Mutations in a minibinder against thioredoxin-dependent peroxiredoxin

This site on thioredoxin-dependent peroxiredoxin poses a mixed chemical problem. Methionine and tyrosine side chains lie among lysines, small hydroxyl-bearing residues and exposed backbone, so a binder must cover nonpolar surface while accommodating groups that are costly to take out of water.

Target sequence: MSVETDQPAPDFSMPTDGGGHVSLADLKGKTVVLYFYPKDDTSGCTKEAIAFKEALADFEAAGAVIVGVSKDPVTKHDKFKTKHDLPFTLASDADGDVCERYGVWTEKSMYGKTYMGIERTTVLIDGAGVVRRVWPKVKVAGHAEAVLEAVRGLD

The starting design, a helical minibinder of 93 residues: SLSAFAQLVEDKLDRAENLRQARAIVRMIQRKLRRPGALTEQEVADIIRMRADKAENLEDTPENREIKRLFDDLVKEMKRYYPGLNVLEALLQ

This is the structural model for those sequences.
């Protein structure tokens, strides 16, 4: 199932780095940048996380929180966060189906093998829990800036 | 957690923009692959995963298809030197 603009965001409730927990209900009243990335501590995922880190003050000034989601366990999130000094929430879908419900758990093909993985996707959710923008098949260069512009454009 | 060589490969993959650069990376890997003991199985698995990560979302152009073929052939060669190599496991690590 694909997420669509102007529709309620699919619900989520996930464990996070630092022994925490995050849910859509907990984030009501805030703009949410929910970004899905394939795997902790790979080059593209690290660059994406650092780009969001470098813009975090601007996102917070605009009333937004950033939540990164992958299928990695929380123990890998802890290591990824510590290694790169990441200041925002990393949520684990290792034991859940949030990626599936957001339509980002897709079939990939490489080297003649097929396997399931996360398609790099960002979903902008407003304070009422409504999807305002979806970036599918994200290319990391310039992405954090584009998301920040969209956050600032919300009313 | 990457070895020095795997880190060098990652840096070059990040900067590569064309077929000539892709060929140079493949040749660099092949030179070590073809020397007994010069690459560990973990280094080979890391290279497989790192290339797959870089290939995700690449535009479907004739040049990118040729680059894909170069790395597909490299992985076939890796399996010859490491017949117990699980390519799927490397992709999922």
């Amino acid at each position: 199932m694909s997420v669509e603009t102007d529709q309620p965001a699919p619900d989520f409730s996930m464990p996070t780095d630092g022994g925490g927990h995050v849910s859509l209900a907990d984030l009501k009243g805030k703009t949410v940048v929910l970004y899905f990335y394939p795997k902790d501590d790979t080059s593209g995922c690290t660059k994406e996380a650092i780009a969001f880190k470098e813009a975090l003050a601007d996102f917070e000034a605009a009333g937004a929180v950033i939540v990164g989601v992958s299928k990695d366990p929380v123990t890998k999130h802890d290591k990824f966060k510590t290694k790169h000094d990441l200041p925002f929430t990393l949520a684990s879908d290792a034991d859940g189906d949030v990626c599936e419900r957001y339509g980002v758990w897709t079939e990939k093909s490489m080297y003649g093998k097929t396997y399931m993985g996360i398609e790099r996707t960002t979903v902008l959710i407003d304070g009422a829990g409504v999807v305002r923008r979806v970036w599918p098949k994200v290319k990391v260069a310039g992405h954090a800036e584009a998301v920040l512009e969209a956050v600032r454009g919300l009313d | 957690s990457l070895s020095a060589f795997a880190q060098l490969v990652e840096d070059k993959l990040d900067r590569a923009e064309n077929l000539r650069q892709a060929r140079a990376i493949v040749r660099m890997i092949q030179r070590k692959l073809r020397r007994p003991g010069a690459l560990t199985e973990q280094e080979v698995a890391d290279i497989i995963r790192m290339r797959a990560d870089k290939a995700e979302n690449l535009e479907d152009t004739p040049e990118n298809r040729e680059i894909k073929r170069l790395f597909d052939d490299l992985v076939k060669e890796m399996k010859r030197y490491y017949p117990g190599l699980n390519v799927l496991e490397a992709l999922l690590q």

All structures, and all effects on binding, are computed rather than measured. Each round makes one mutation in the template, the best design so far. Target residues are labelled as such, and all others belong to the binder.

1. Once aspartate 53 is mutated to arginine, the binder is predicted to hold the target far more loosely. Asp53, in helix 3, rests against target Thr42, whereas the arginine variant cannot be placed reliably on the target. Either the added length or the reversed charge could be responsible.

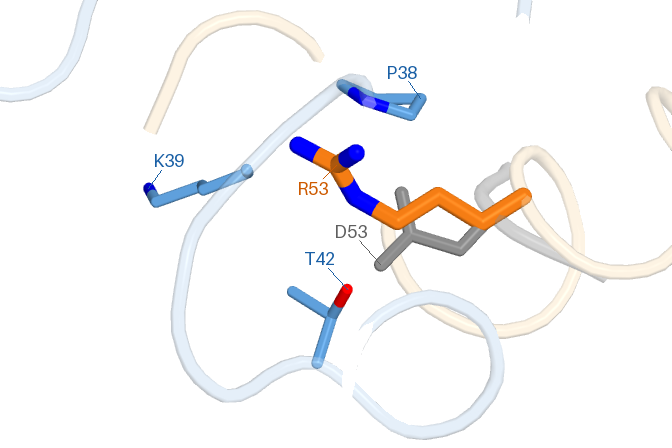
Aspartate 53 (gray) to arginine (orange), with target Pro38, Lys39 and Thr42 (blue). Only one of the repeated predictions is pictured each time, with dashes for its possible hydrogen bonds; the text counts only contacts that most of the models share.

2. What happens to predicted binding with aspartate 14 to proline is that it drops sharply. Asp14, in helix 1, hydrogen-bonds to target Ser43 and forms a salt bridge with target Lys47, but the variant has no dependable bound structure. Proline can make neither side-chain interaction, and because it lacks a backbone NH it may also distort the helix.

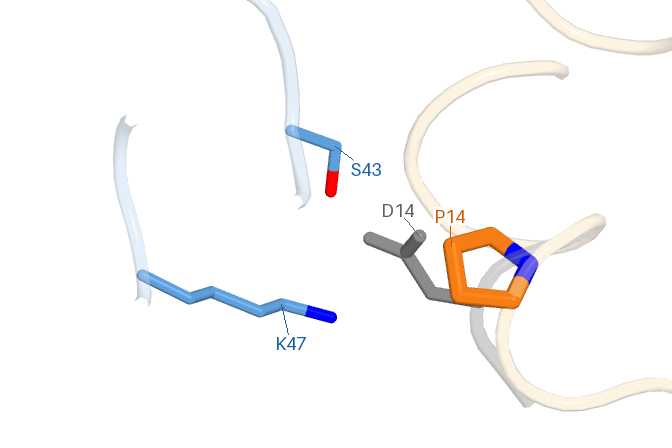
Aspartate 14 to proline, laid onto the template's pose, with target Ser43 and Lys47.

3. Per the model, binding after arginine 49 to glutamate falls far below the template's. Arg49, in helix 3, only grazes target Thr42, and with glutamate the binder's placement becomes uncertain. So faint a contact does not explain the loss, though an acid one turn from Asp53 might upset the binder's own charge balance.

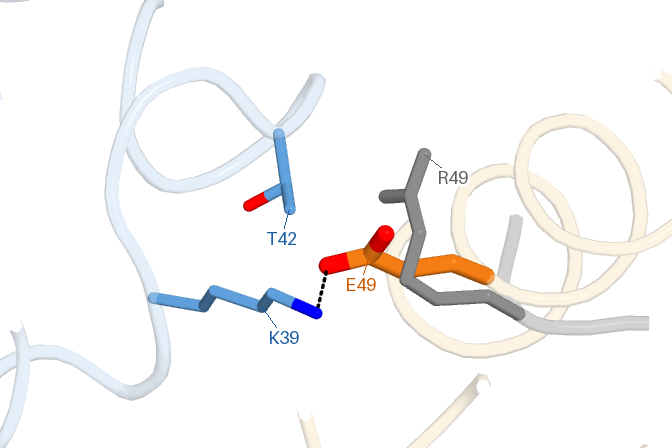
Arginine 49 to glutamate, with target Lys39 and Thr42.

4. In terms of predicted binding, glutamate 10 to aspartate is neither a gain nor a loss. Glu10, in helix 1, lies against target Ser43, while the shorter Asp10 hydrogen-bonds to it and pairs with target Lys47. The new polar contacts may only repay the cost of displacing water. The template keeps Glu10.

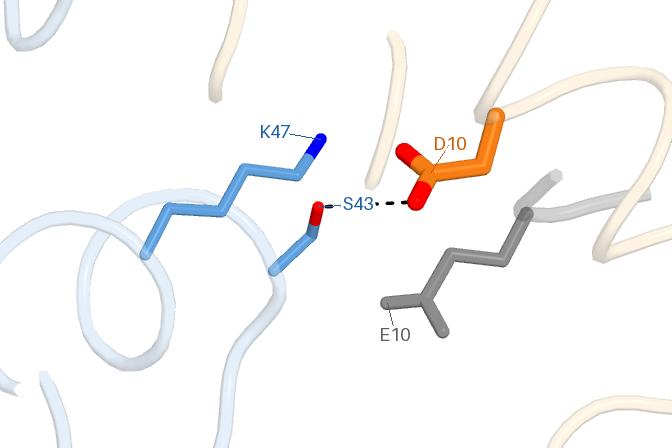
Glutamate 10 to aspartate, with target Ser43 and Lys47.

5. Should valine 87 be mutated to tyrosine, recognition of the target is expected to deteriorate severely. Val87, in helix 5, sits against target Tyr111 and Lys113, and no trustworthy complex emerges with tyrosine. A space that suits a compact, branched side chain probably cannot take a phenol ring.

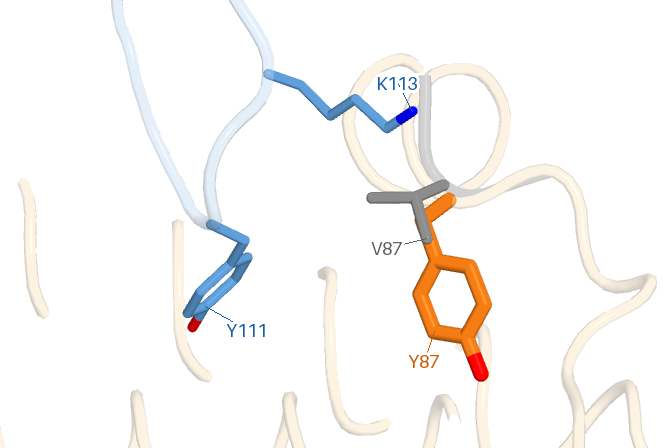
Valine 87 to tyrosine, with target Tyr111 and Lys113.

6. Once arginine 51 is mutated to leucine, the binder is predicted to grip the target more tightly. Both residues merely brush target Tyr111 from helix 3, so direct contact does not explain the gain. Elsewhere, Phe71 meets target Tyr111, and backbone hydrogen bonds link Asp14 to target Lys47 and Glu56 to target Lys139. Ile48 loses its backbone bond to target Tyr111, and Asn57 loses its hold on target Lys137 and Val138, suggesting that the binder settles a little differently. Leu51 enters the template.

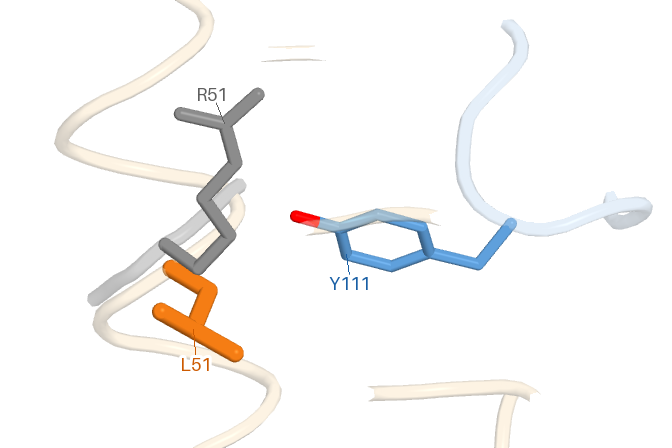
Arginine 51 to leucine, with target Tyr111.

7. With aspartate 72 to glutamate, computed binding stays put. Either acid leans on target Tyr111 from helix 4, so the extra methylene preserves both charge and contact. Asp72 is retained.

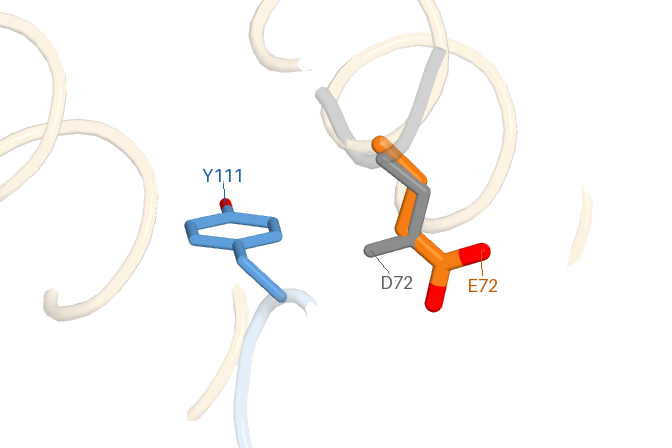
Aspartate 72 to glutamate, with target Tyr111.

8. Per the model, binding after alanine 55 to serine moves neither up nor down. Ala55, in helix 3, skims target Met110 and Tyr111. Serine sits more fully against the methionine, while Phe71 loses contact with target Tyr111. A small hydroxyl apparently fits without net benefit, and Ala55 stays.

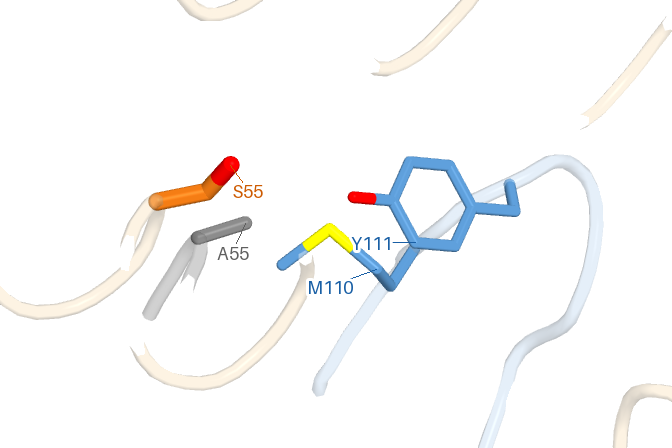
Alanine 55 to serine, with target Met110 and Tyr111.

9. In terms of modelled binding, leucine 91 to phenylalanine is a large step backward. Leu91, in helix 5, nestles among target Met110, Tyr111, Lys113 and Tyr115, and the variant finds no convincing position. Both residues are hydrophobic, so the likely problem is the size and flat shape of the ring.

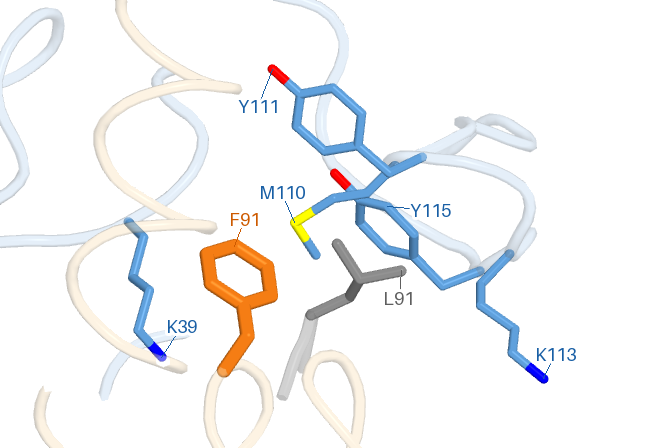
Leucine 91 to phenylalanine, with target Lys39, Met110, Tyr111, Lys113 and Tyr115.

10. Should leucine 91 be mutated to alanine, recognition is predicted to suffer greatly. The bound arrangement is again uncertain, but a methyl group could hardly fill leucine's place among target Met110, Tyr111, Lys113 and Tyr115. Taken with phenylalanine, this suggests a narrow tolerance for size.

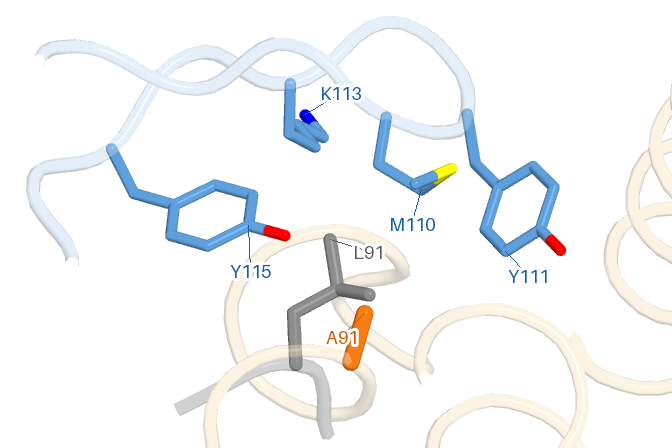
Leucine 91 to alanine, laid onto the template's pose, with target Met110, Tyr111, Lys113 and Tyr115.

11. Once arginine 49 is mutated to alanine, the binder is expected to bind as before. The glancing contact with target Thr42 fades, and Asp53 gains a hydrogen bond to the backbone of target Gly44. Arginine seems dispensable, which implies that the loss in round 3 comes from introducing glutamate. The template keeps Arg49.

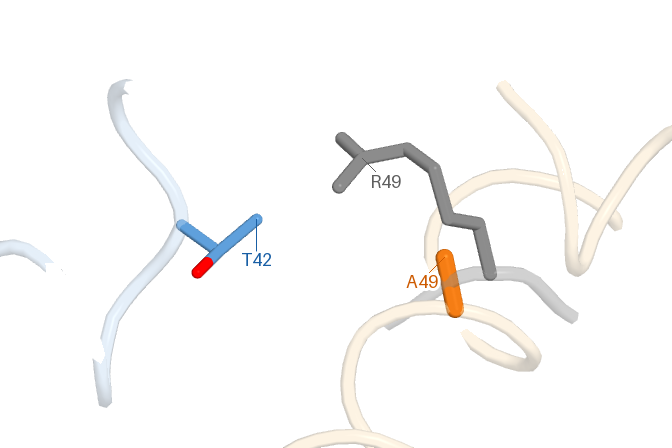
Arginine 49 to alanine, with target Thr42.

12. What happens to predicted binding with asparagine 57 to glutamine is that it goes up. Asn57, in helix 3, makes only marginal contact with target Gly44, Arg120, Val138, Lys139 and Val140. Gln57 hydrogen-bonds to the backbone of target Val138 and Val140. One more methylene plausibly brings the same amide within reach of this loop's free backbone groups. Gln57 joins Leu51 in the template.

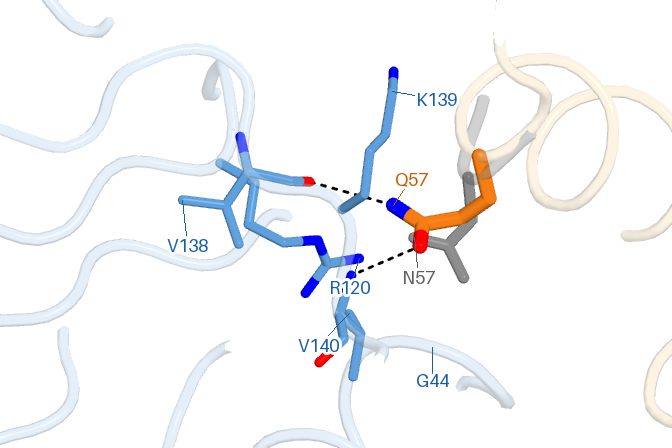
Asparagine 57 to glutamine, with target Gly44, Arg120, Val138, Lys139 and Val140.

13. Per the model, binding after leucine 51 to glycine remains level with the template's. Leu51 now rests on target Tyr111, which glycine scarcely reaches. Ile48, Ala52 and Val87 gain contacts with that tyrosine, while Phe71 leaves it and Leu88 leaves target Lys113. Since glycine serves about as well, the gain in round 6 may owe more to removing arginine than to adding leucine. Leu51 stays.

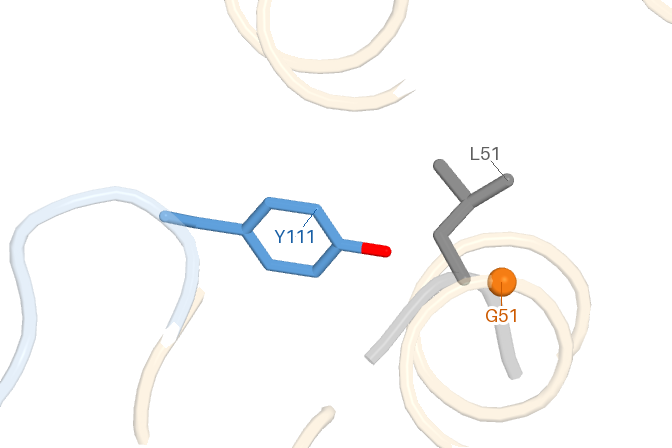
Leucine 51 to glycine, with target Tyr111.

14. In terms of computed binding, alanine 55 to leucine is a step backward. Both residues contact target Met110, but the surroundings shift. Ala52 and Val87 meet target Tyr111 as Phe71 parts from it, and Leu88 and Leu91 lose target Lys113. Where serine is small enough to fit, leucine seems to nudge the neighboring packing out of place.

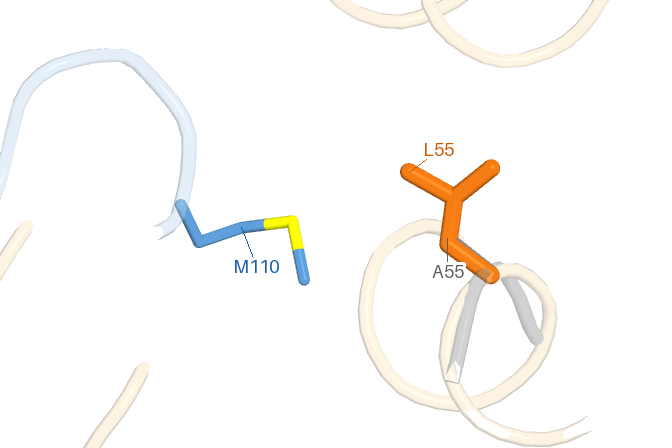
Alanine 55 to leucine, with target Met110.

15. Should aspartate 14 be mutated to glutamate, recognition is predicted to continue essentially unaltered. Aspartate's hydrogen bonds and salt bridge give way to faint contact with target Ser43 and Lys47. Gln57 gains packing against target Val140, and Glu56 loses packing against target Lys108. The polar bonds of Asp14 appear to add little overall, though the template retains it.

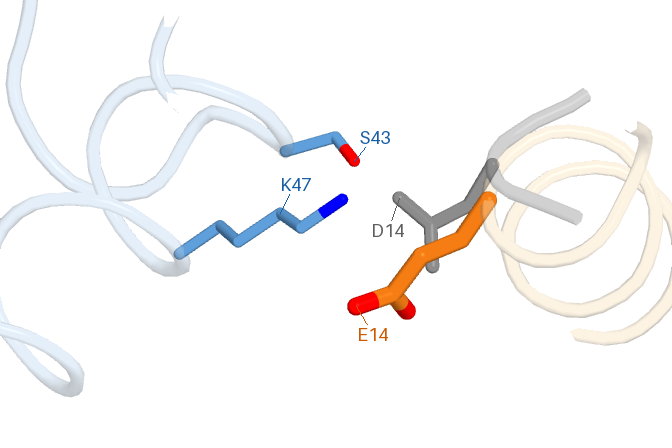
Aspartate 14 to glutamate, with target Ser43 and Lys47.

16. Once arginine 49 is mutated to phenylalanine, the modelled binder holds the target much more loosely. The ring lies against target Thr42, which arginine only grazes, and Asp53 bonds to the backbone of target Gly44. However, packing is lost between Ala55 and target Met110, and between Glu56 and target Lys108. Rigid bulk here may tilt helix 3 away from more useful contacts.

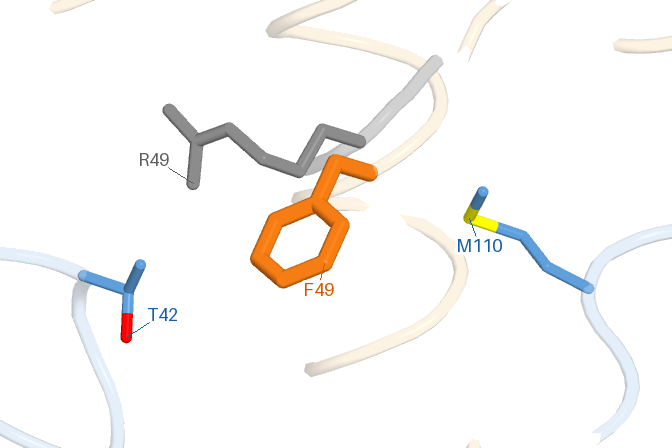
Arginine 49 to phenylalanine, with target Thr42 and Met110.

17. With aspartate 14 to glutamine, predicted binding holds steady. Gln14 touches target Ser43 but makes none of aspartate's bonds to it or to target Lys47, and Glu56 and Gln57 respond as in round 15. The charge thus looks optional, pointing to helix distortion as the likelier trouble with proline. Asp14 remains.

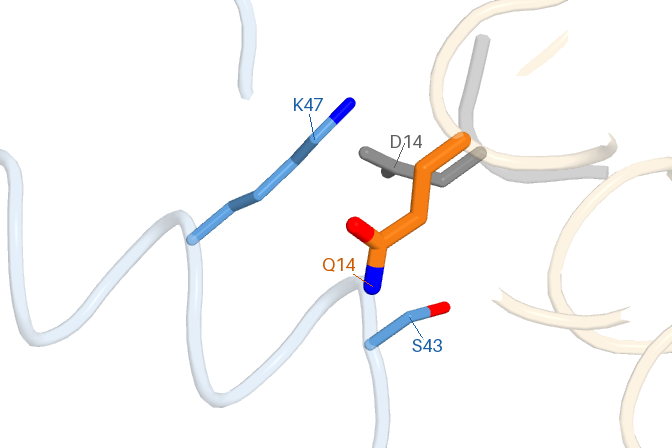
Aspartate 14 to glutamine, with target Ser43 and Lys47.

18. Per the model, binding after leucine 91 to alanine, now in the template carrying Gln57, moves steeply downward. Ala91 still reaches target Met110 and Tyr111 but loses target Lys113 and Tyr115, and Ala52, Ala55 and Glu56 also shed contacts. Gains elsewhere, including a salt bridge from Glu56 to target Arg120, apparently cannot offset the underfilled hydrophobic patch.

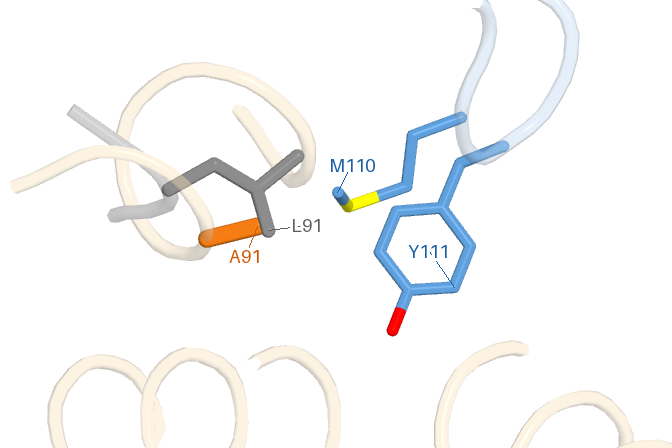
Leucine 91 to alanine, with the template laid onto the new pose beside target Met110 and Tyr111.

The best design carries arginine 51 to leucine and asparagine 57 to glutamine, and is predicted to bind far better than the start, with a confidently modelled interface.

Final sequence: SLSAFAQLVEDKLDRAENLRQARAIVRMIQRKLRRPGALTEQEVADIIRMLADKAEQLEDTPENREIKRLFDDLVKEMKRYYPGLNVLEALLQ

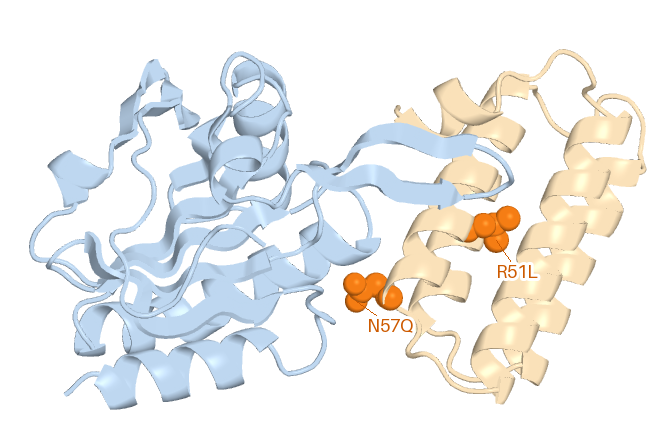
The final complex, with the target pale blue, the binder pale orange and the mutated side chains Leu51 and Gln57 as orange spheres.

The predictions favor closely fitted nonpolar packing around target Met110, Tyr111, Lys113 and Tyr115. That means leucine at binder position 91, a compact residue such as valine at 87 and a small one at 55. Ile48, Ala52, Phe71, Val75, Leu88 and Leu92 also line this surface but are untested. At 51, leucine or glycine appears preferable to arginine. Among the polar contacts, the predictions favor glutamine at 57, long enough to reach the backbone of target Val138 and Val140, while salt bridges to target Lys47 seem to matter little.

The same predictions argue against alanine or phenylalanine at 91, tyrosine at 87, leucine at 55, arginine at 53, glutamate or phenylalanine at 49, and proline at 14.